The target is the ribosomal RNA adenine methylase transferase N-terminal domain-containing protein from Acidimicrobiales.

Target sequence: MSGAAGPWGWHQLDRRWCRRLVEQADIRPGELVLDVGAGTGAITSELVDAGARVVAVELHARRAATLRNRFAGRPVKVVQADASALRLPGRPFKVVANPPFAISTALLRQLTNPRSHLEQAALVLPAWAAVRWAAGRGVGGIASRSRFTIELGSRVPARGFRPAPPEAARLLLIRRSGPTPRRAPRSG

Starting binder sequence: MDLDALTDEELAAYRAQLGRDIAAFQRKPGRALEEGTIDFEEADRENDRLQRLQREANRVYDKRNP

Backbone model:
């Protein structure tokens, strides 16, 4: 599983860290949770064990097919999609993810958008990026803080991944602190 | 650069180099953060550039490998 990606340098969290990530997300049975950039399904597996209903988002067709096979018969829907243009649920949801580098900023922008129904996210990011977002200086900045509390979570050492990334990572924890958006009335 | 014009071999080489560039980039702000010398604005600009380049390269790759 580890090292299967091409020149992208795939960095899969080990099981203990996936479990810690899911624990910090405070998943309750039956909740809708997105795993964005699901890869081999390591986080998805822990979310299922925690009782979540999971939407596993994966861009690559072969990885999506592998995920469908792995989670057949379990409460997992695999969506093959470009996460940078992902259509978010119109109902309360959580995100627990180790998102791909290429789309992590776009994902954060979408999750913290005024129309987002996000309740909580736990994301693995490069430590510097997590610090920047928690300080209110990332994309969405101060405006996002009117709707969300954005805080640093646990440090994830490079050895917690396989293969190890060039630097340690950090969890970014996002929790809704403002009113949930009302469902948009159907127009027309 | 028009990535759609690259051969499969050239695209693979481009993506491999981009991966190395991303890894090298990420080591710099991580070290600067630990040392208290990080320039967040510069790190943010380089991060945005590299993310954009990788999304474009991934799009071309995925189109060729459905």
């Amino acid at each position: 599983m580890s090292g299967a990606a091409g020149p992208w340098g795939w960095h899969q969290l080990d099981r203990r860290w996936c479990r810690r990530l899911v624990e910090q997300a405070d998943i309750r049975p039956g909740e809708l949770v997105l795993d964005v950039g699901a890869g081999t399904g390591a986080i998805t597996s822990e979310l299922v064990d925690a009782g979540a209903r999971v939407v596993a988002v994966e861009l690559h067709a072969r990885r999506a097919a592998t995920l469908r096979n792995r989670f057949a018969g379990r409460p997992v829907k695999v969506v093959q999609a470009d996460a940078s243009a992902l259509r978010l649920p119109g109902r309360p949801f959580k995100v627990v993810a180790n998102p791909p580098f290429a789309i992590s900023t776009a994902l954060l922008r979408q999750l913290t958008n005024p129309r987002s129904h996000l309740e909580q996210a736990a994301l693995v990011l490069p430590a510097w990026a997590a610090v920047r977002w928690a300080a209110g200086r990332g994309v969405g900045g101060i405006a996002s803080r009117s709707r969300f509390t954005i805080e640093l979570g646990s440090r994830v050492p490079a050895r917690g991944f396989r293969p190890a990334p060039p630097e340690a990572a950090r969890l970014l924890l996002i929790r809704r602190s403002g009113p949930t958006p009302r469902r948009a009335p159907r127009s027309g | 650069m028009d990535l759609d014009a690259l051969t499969d071999e050239e695209l693979a080489a481009y993506r491999a180099q981009l991966g190395r560039d991303i890894a090298a980039f990420q080591r710099k702000p991580g070290r600067a953060l630990e040392e208290g010398t990080i320039d967040f604005e510069e790190a943010d600009r380089e991060n945005d550039r590299l993310q954009r380049l990788q999304r474009e390269a991934n799009r071309v790759y995925d189109k060729r490998n459905p």

Every structure and outcome here is a computed prediction, with no binding measured.

Are the binder mutations A16L and D44Q predicted to leave binding better or worse than in the starting design, our first baseline?

Result: Much worse. In the baseline, binder D44 on helix 2 packs against target R132 and forms a salt bridge with it, while A16 on helix 1 has no stable contact. Glutamine cannot supply that negative charge, which may contribute. The variant cannot be placed reliably on the target, so its contacts are unknown.

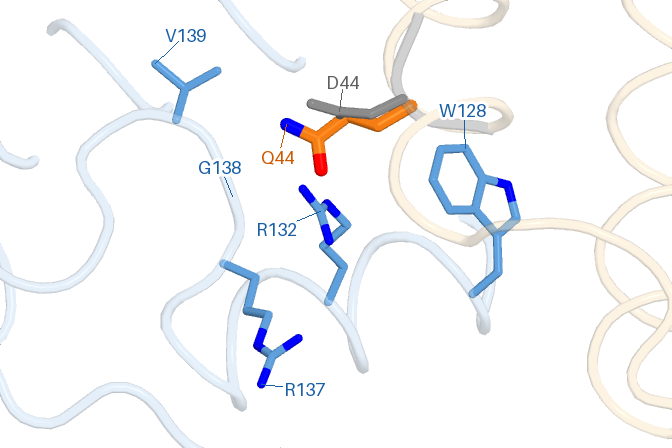
Binder D44Q, overlaid on the earlier design's pose near target W128, R132 and R137, with the old side chain gray, the new one orange and target residues blue. Throughout, dashed lines are the polar contacts of just the one model drawn; the text counts only contacts that most of the models share.

Should the variant with E41H and Q51E bind worse than the baseline?

Result: Yes, it is predicted to bind worse. On binder helix 2, H41 loses the salt bridge E41 made to target R132. E51 still packs against target F101 and A102, but gives up hydrogen bonds to S104 and the F101 backbone, bonding only to T105. Either change could be responsible.

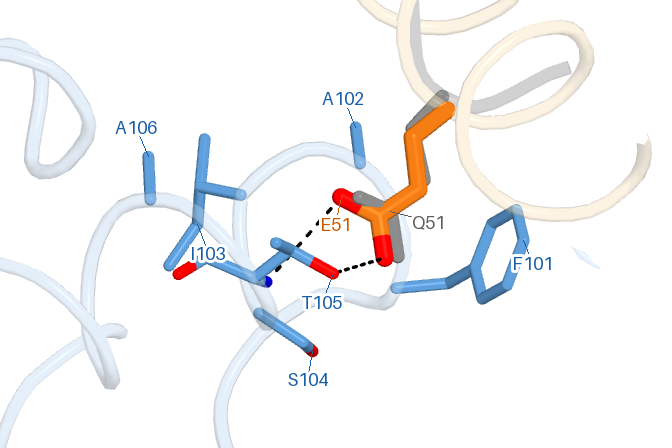
Binder Q51E beside target F101, A102, S104 and T105.

Is the predicted effect of L11F and F40W on affinity enhancing, neutral or detrimental?

Result: Enhancing, and this variant becomes the baseline. On binder helix 2, F40 packed against target R132, whereas W40 also reaches V131 and R137. A broad indole ring suits both valine and the flat faces of arginines, making it the likelier contributor. Binder position 11 stays out of contact, though its effect is not tested separately.

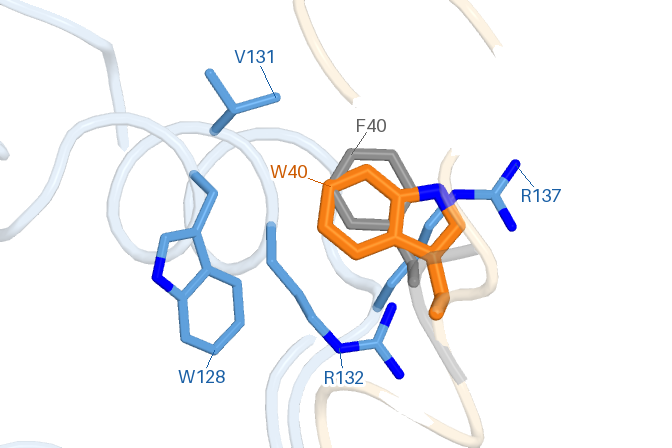
Binder F40W with target V131, R132 and R137.

Do G30D and L33Q affect how the binder is expected to bind?

Result: They seem to, as predicted binding weakens. On binder helix 1, L33 packs against target W128 and V131, and the polar Q33 loses that hold. G30 only grazed the target, but D30 brings a negative charge close to target E167. Lost hydrophobic packing and repulsion are both plausible costs.

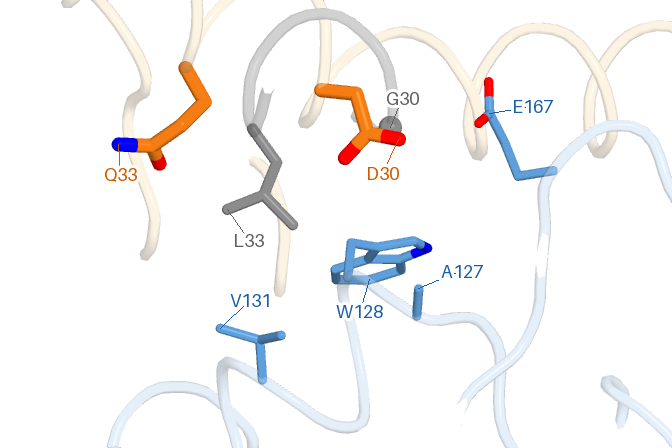
Binder L33Q and G30D near target W128, V131 and E167.

Do Q51E and D62L strengthen binding in the model?

Result: Yes, predicted binding strengthens, and both mutations enter the baseline. Binder D62, late in helix 2, hardly met the target, while L62 packs against target L59, Q80, A81 and D82. This plausibly replaces an acid near D82 with useful nonpolar surface.

The pose shifts, and binder I22, L50 and position 51 leave target F101. Binder E51 packs against target A102, I103 and T105, hydrogen bonding to the T105 side chain and the backbone of T105 and A106. Backbone NH groups near a helix start suit a carboxylate. Since Q51E also appeared in a weaker variant, its value may depend on the accompanying mutations.

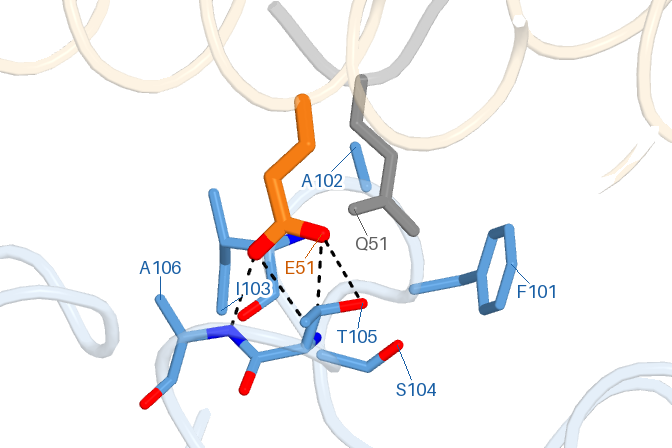
Binder Q51E with target A102, I103, T105 and A106.

Do Q26W and L62F do anything to predicted binding?

Result: Yes, they weaken it greatly. On binder helix 1, Q26 packed against target F101, but W26 lies against W128. F62 leaves the patch around target L59 for A85 and R87. The pose shifts, and binder E51 loses its packing on A102 and I103 and its bond to the T105 backbone. The two rings may be too bulky for the baseline arrangement.

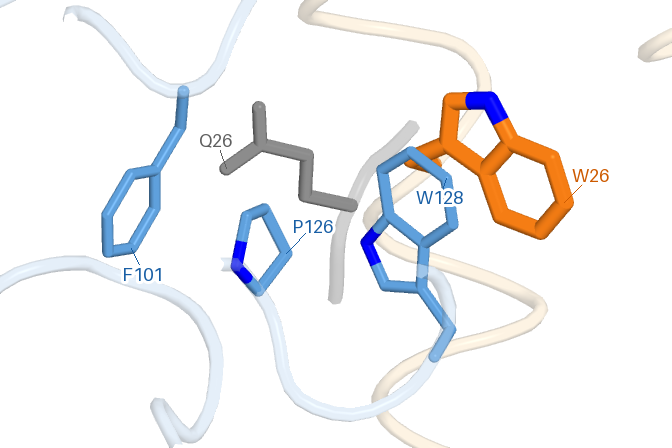
Binder Q26W near target F101, P126 and W128.

Would G19L and D44E leave modelled binding better or worse than the baseline?

Result: Neither; it looks about equal, and the baseline stays. Binder D44 now forms salt bridges with target R132 and R137, and E44 keeps both while adding packing on R132. Either acid appears to serve. On binder helix 1, L19 only brushes target G6 and P7, where glycine had no stable contact.

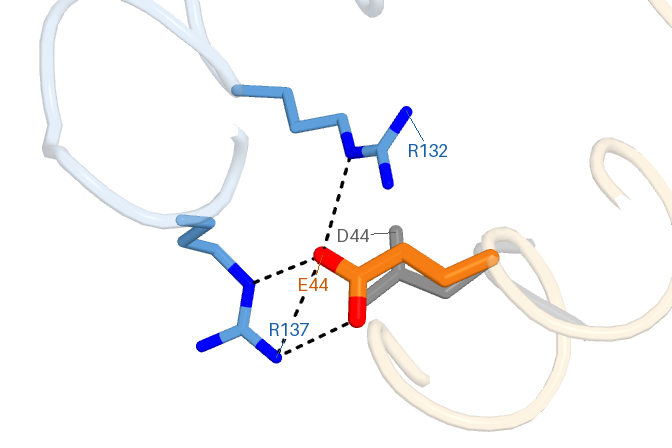
Binder D44E beside target R132 and R137.

Should we expect the variant with R20F and Y61W to bind worse than the baseline?

Result: Yes, it is predicted to bind far worse. On binder helix 2, Y61 packs against target L59 and H60 and hydrogen bonds to the A61 backbone. W61 keeps only the H60 contact, and binder E51 loses its bond to target A106. Tyrosine's size and hydroxyl may suit this site, although R20F, away from the target, could also contribute.

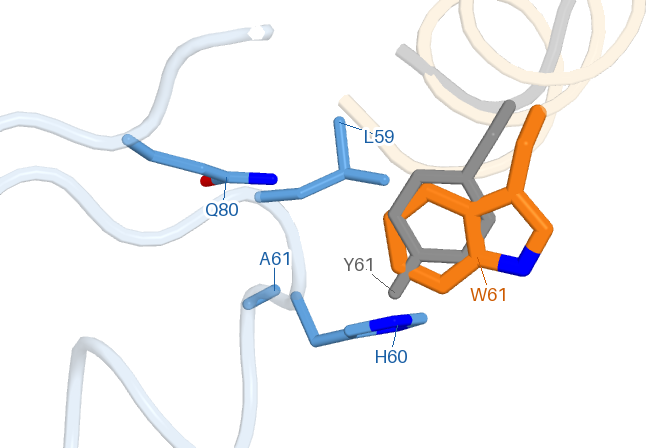
Binder Y61W with target L59, H60 and A61.

How would you classify the computed effect of A23S and E41K: enhancing, neutral or detrimental?

Result: Neutral, so neither is kept. On binder helix 1, S23 just grazes target P7, where alanine had no stable contact. Binder E41 no longer bridges to target R132 in this baseline and, like K41, only skims R137. That may be why reversing its charge is tolerated.

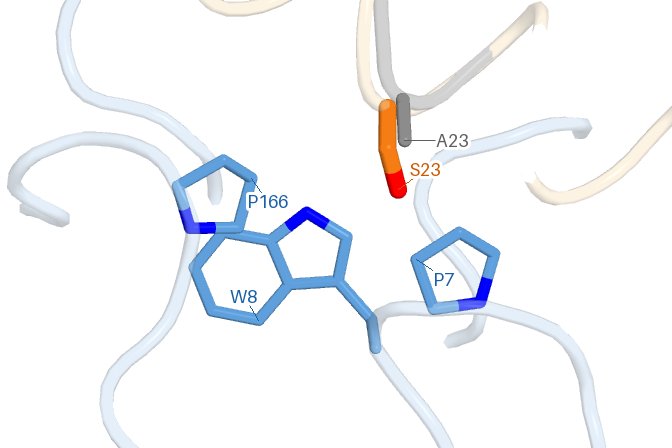
Binder A23S near target P7, W8 and P166.

Do Q26N and L62R affect the binder's predicted hold on the target?

Result: They appear to, as binding weakens in the model. Binder N26 trades packing on target F101 for a hydrogen bond to W128. Binder R62 keeps target L59 and Q80 and bonds to the Q80 backbone, but loses A81 and D82. The new hydrogen bonds apparently do not repay the lost packing.

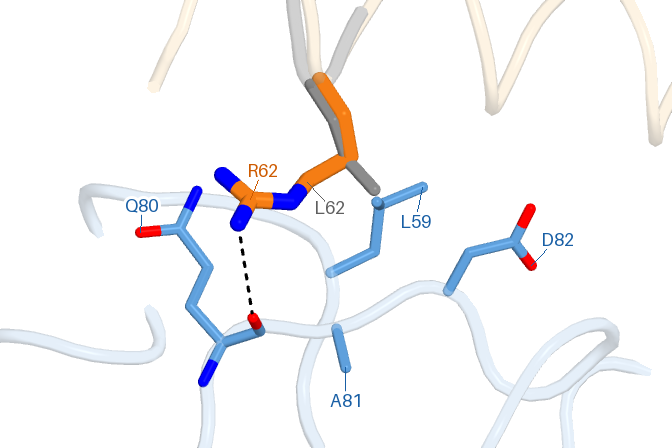
Binder L62R with target L59, Q80, A81 and D82.

Are R27W and E51L expected to strengthen binding?

Result: No, predicted binding gets weaker. On binder helix 1, R27 packed against target P166, and W27 extends this to H11, P126, P165, E167 and A169. Binder L51, however, makes only glancing contact and has no side-chain oxygens to bond with target T105 and A106. Losing that polar anchor probably outweighs any benefit from the ring.

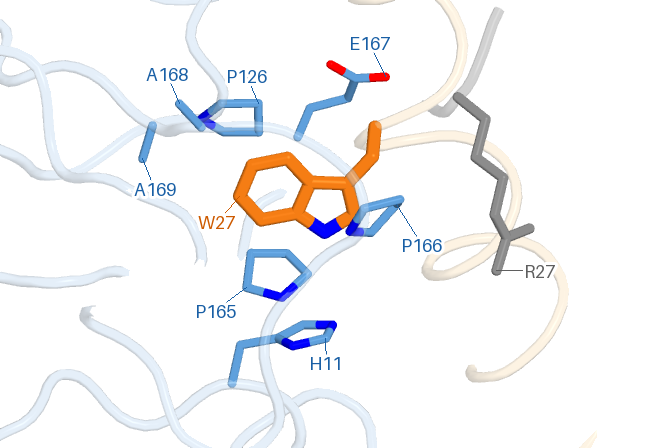
Binder R27W among target H11, P126, P165, P166 and E167.

Do A13E and G19S change modelled binding at all?

Result: Not really; the prediction is neutral and the baseline stands. Both sit on binder helix 1, where position 13 stays off the target and S19 only brushes target P7 and W8. As with leucine at 19, such light contact seems to count for little.

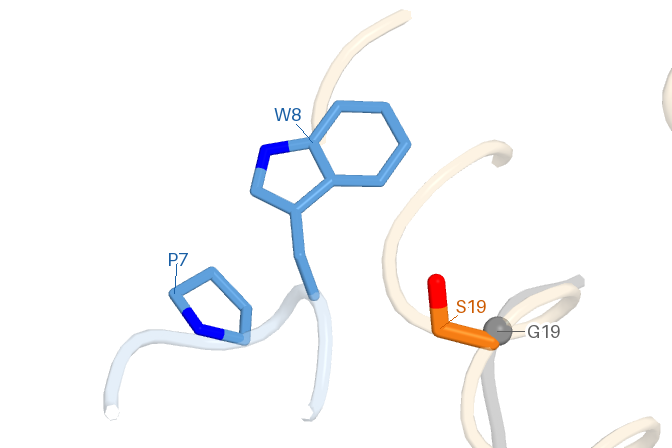
Binder G19S beside target P7 and W8.

Is binding predicted to be better or worse than the baseline with R31Y and L62M?

Result: Worse. Position 31 on binder helix 1 has no stable contact either way. M62 retains target L59, Q80 and A81 but loses D82, and binder Q54 comes away from target I103. Compact, branched leucine may fit better than flexible methionine, though these small contact changes do not fully explain the result.

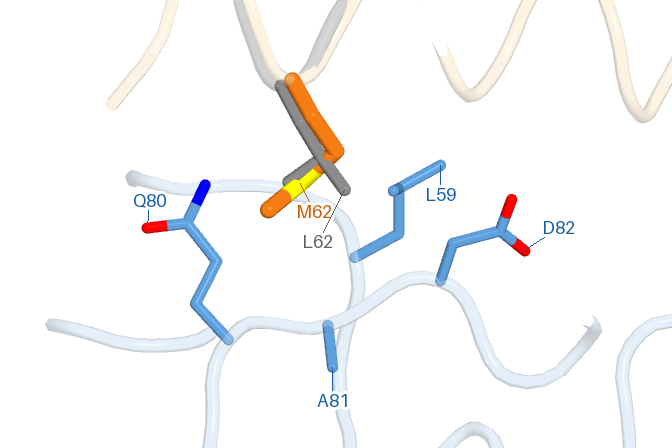
Binder L62M with target L59, Q80, A81 and D82.

Should the variant carrying A16W and N58H bind worse than the baseline?

Result: Yes, much worse by prediction. On binder helix 2, N58 packs against target L59 and D82 and hydrogen bonds to D82. H58 keeps L59 but exchanges D82 for W8. Binder W16 gains contact with target M1, G6 and P7, which alanine lacked. The lost bond may matter, but so may bulk at 16, since A16L also belonged to a much weaker variant.

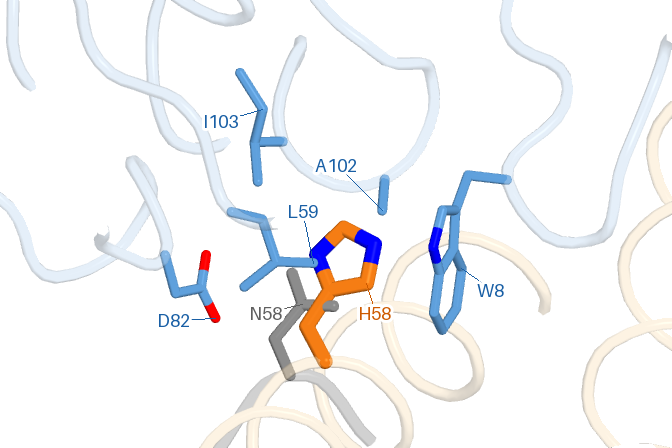
Binder N58H near target W8, L59 and D82.

Are E51F and N65Y enhancing, neutral or detrimental for predicted affinity?

Result: Strongly detrimental. Binder F51 packs against target S84, I103 and A106 but loses all of glutamate's hydrogen bonds, and binder Q54, R55 and L62 lose contacts too. In the binder's terminal loop, Y65 keeps the backbone hydrogen bond N65 made to target Q80. Together with E51L, this suggests that nonpolar packing cannot replace the polar bonds at 51.

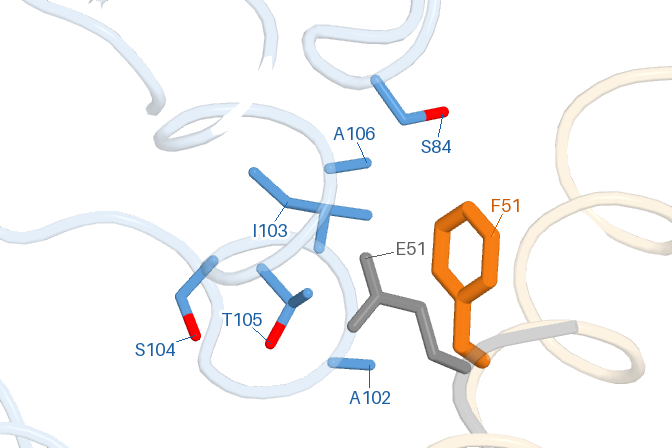
Binder E51F with target S84, I103, T105 and A106.

Do Q26E and D44Q affect binding in the model?

Result: They seem to, with predicted binding falling. Binder E26 packs against target F101 as glutamine did. Binder Q44 replaces the salt bridges to target R132 and R137 with a hydrogen bond to R132. Both variants carrying D44Q fare worse while the one with D44E holds level, suggesting that charge matters here, although D44Q never appears alone.

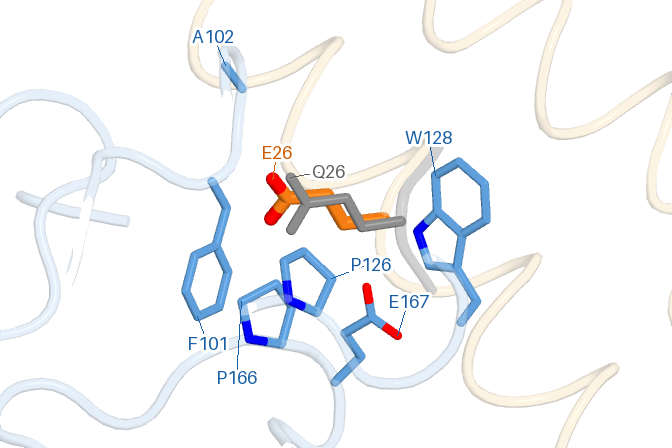
Binder Q26E near target F101, W128 and E167.

Do R15E and P29K strengthen the modelled interaction?

Result: Yes, predicted binding strengthens, and both mutations are kept. On binder helix 1, R15 only grazed target W8 and H60, and E15 has no stable contact. K29 packs against target W128, as proline did. Nearby, binder Q26 gains packing and a hydrogen bond with W128, while L62 loses target D82. Removing proline may let the helix settle against W128, but the two mutations cannot be separated.

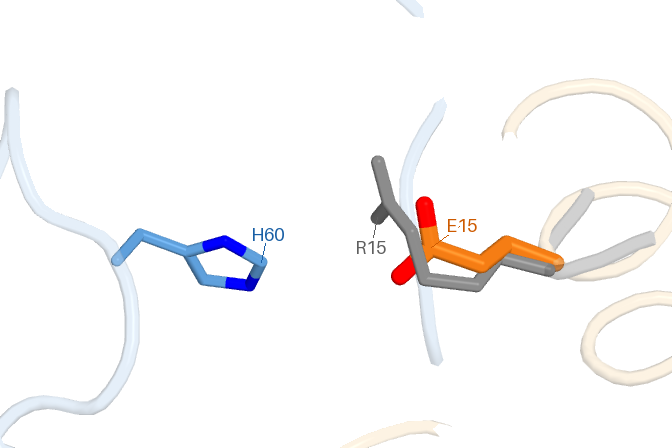
Binder R15E near target H60.

This variant is the best overall, carrying L11F, R15E, P29K, F40W, Q51E and D62L. It is predicted to bind far better than the starting design, with a confidently modelled interface.

Final binder sequence: MDLDALTDEEFAAYEAQLGRDIAAFQRKKGRALEEGTIDWEEADRENDRLERLQREANRVYLKRNP

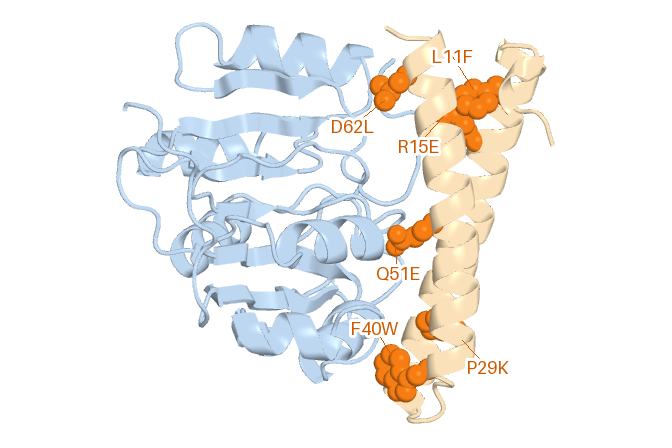
The final complex, with the target pale blue, the binder pale orange and side chains that differ from the start as orange spheres.

The predictions favor a binder that covers target W128 and V131 with nonpolar surface. Binder F25, Q26, K29 and L33 pack against W128, and the large ring of W40 lies on V131 and R132. An acid at binder 44 pairs with target R132, while E34 and D48 form salt bridges with target R155 and R109.

At the centre, the predictions favor a hydrogen bond acceptor at binder 51, here glutamate, facing the backbone of target S104 to A106. Farther along, binder N58 bonds to target D82, Y61 packs on L59 and H60, and a compact leucine at 62 meets L59 and Q80.

Judging from paired mutations, the changes to avoid are nonpolar residues at binder 51, loss of charge at 44, a polar residue at 33, an acid at 30 near target E167, and larger side chains at 16, 58, 61 or 62. Every variant replacing binder Q26 also fares worse, while the changes tried at 13, 19 and 23 make little predicted difference.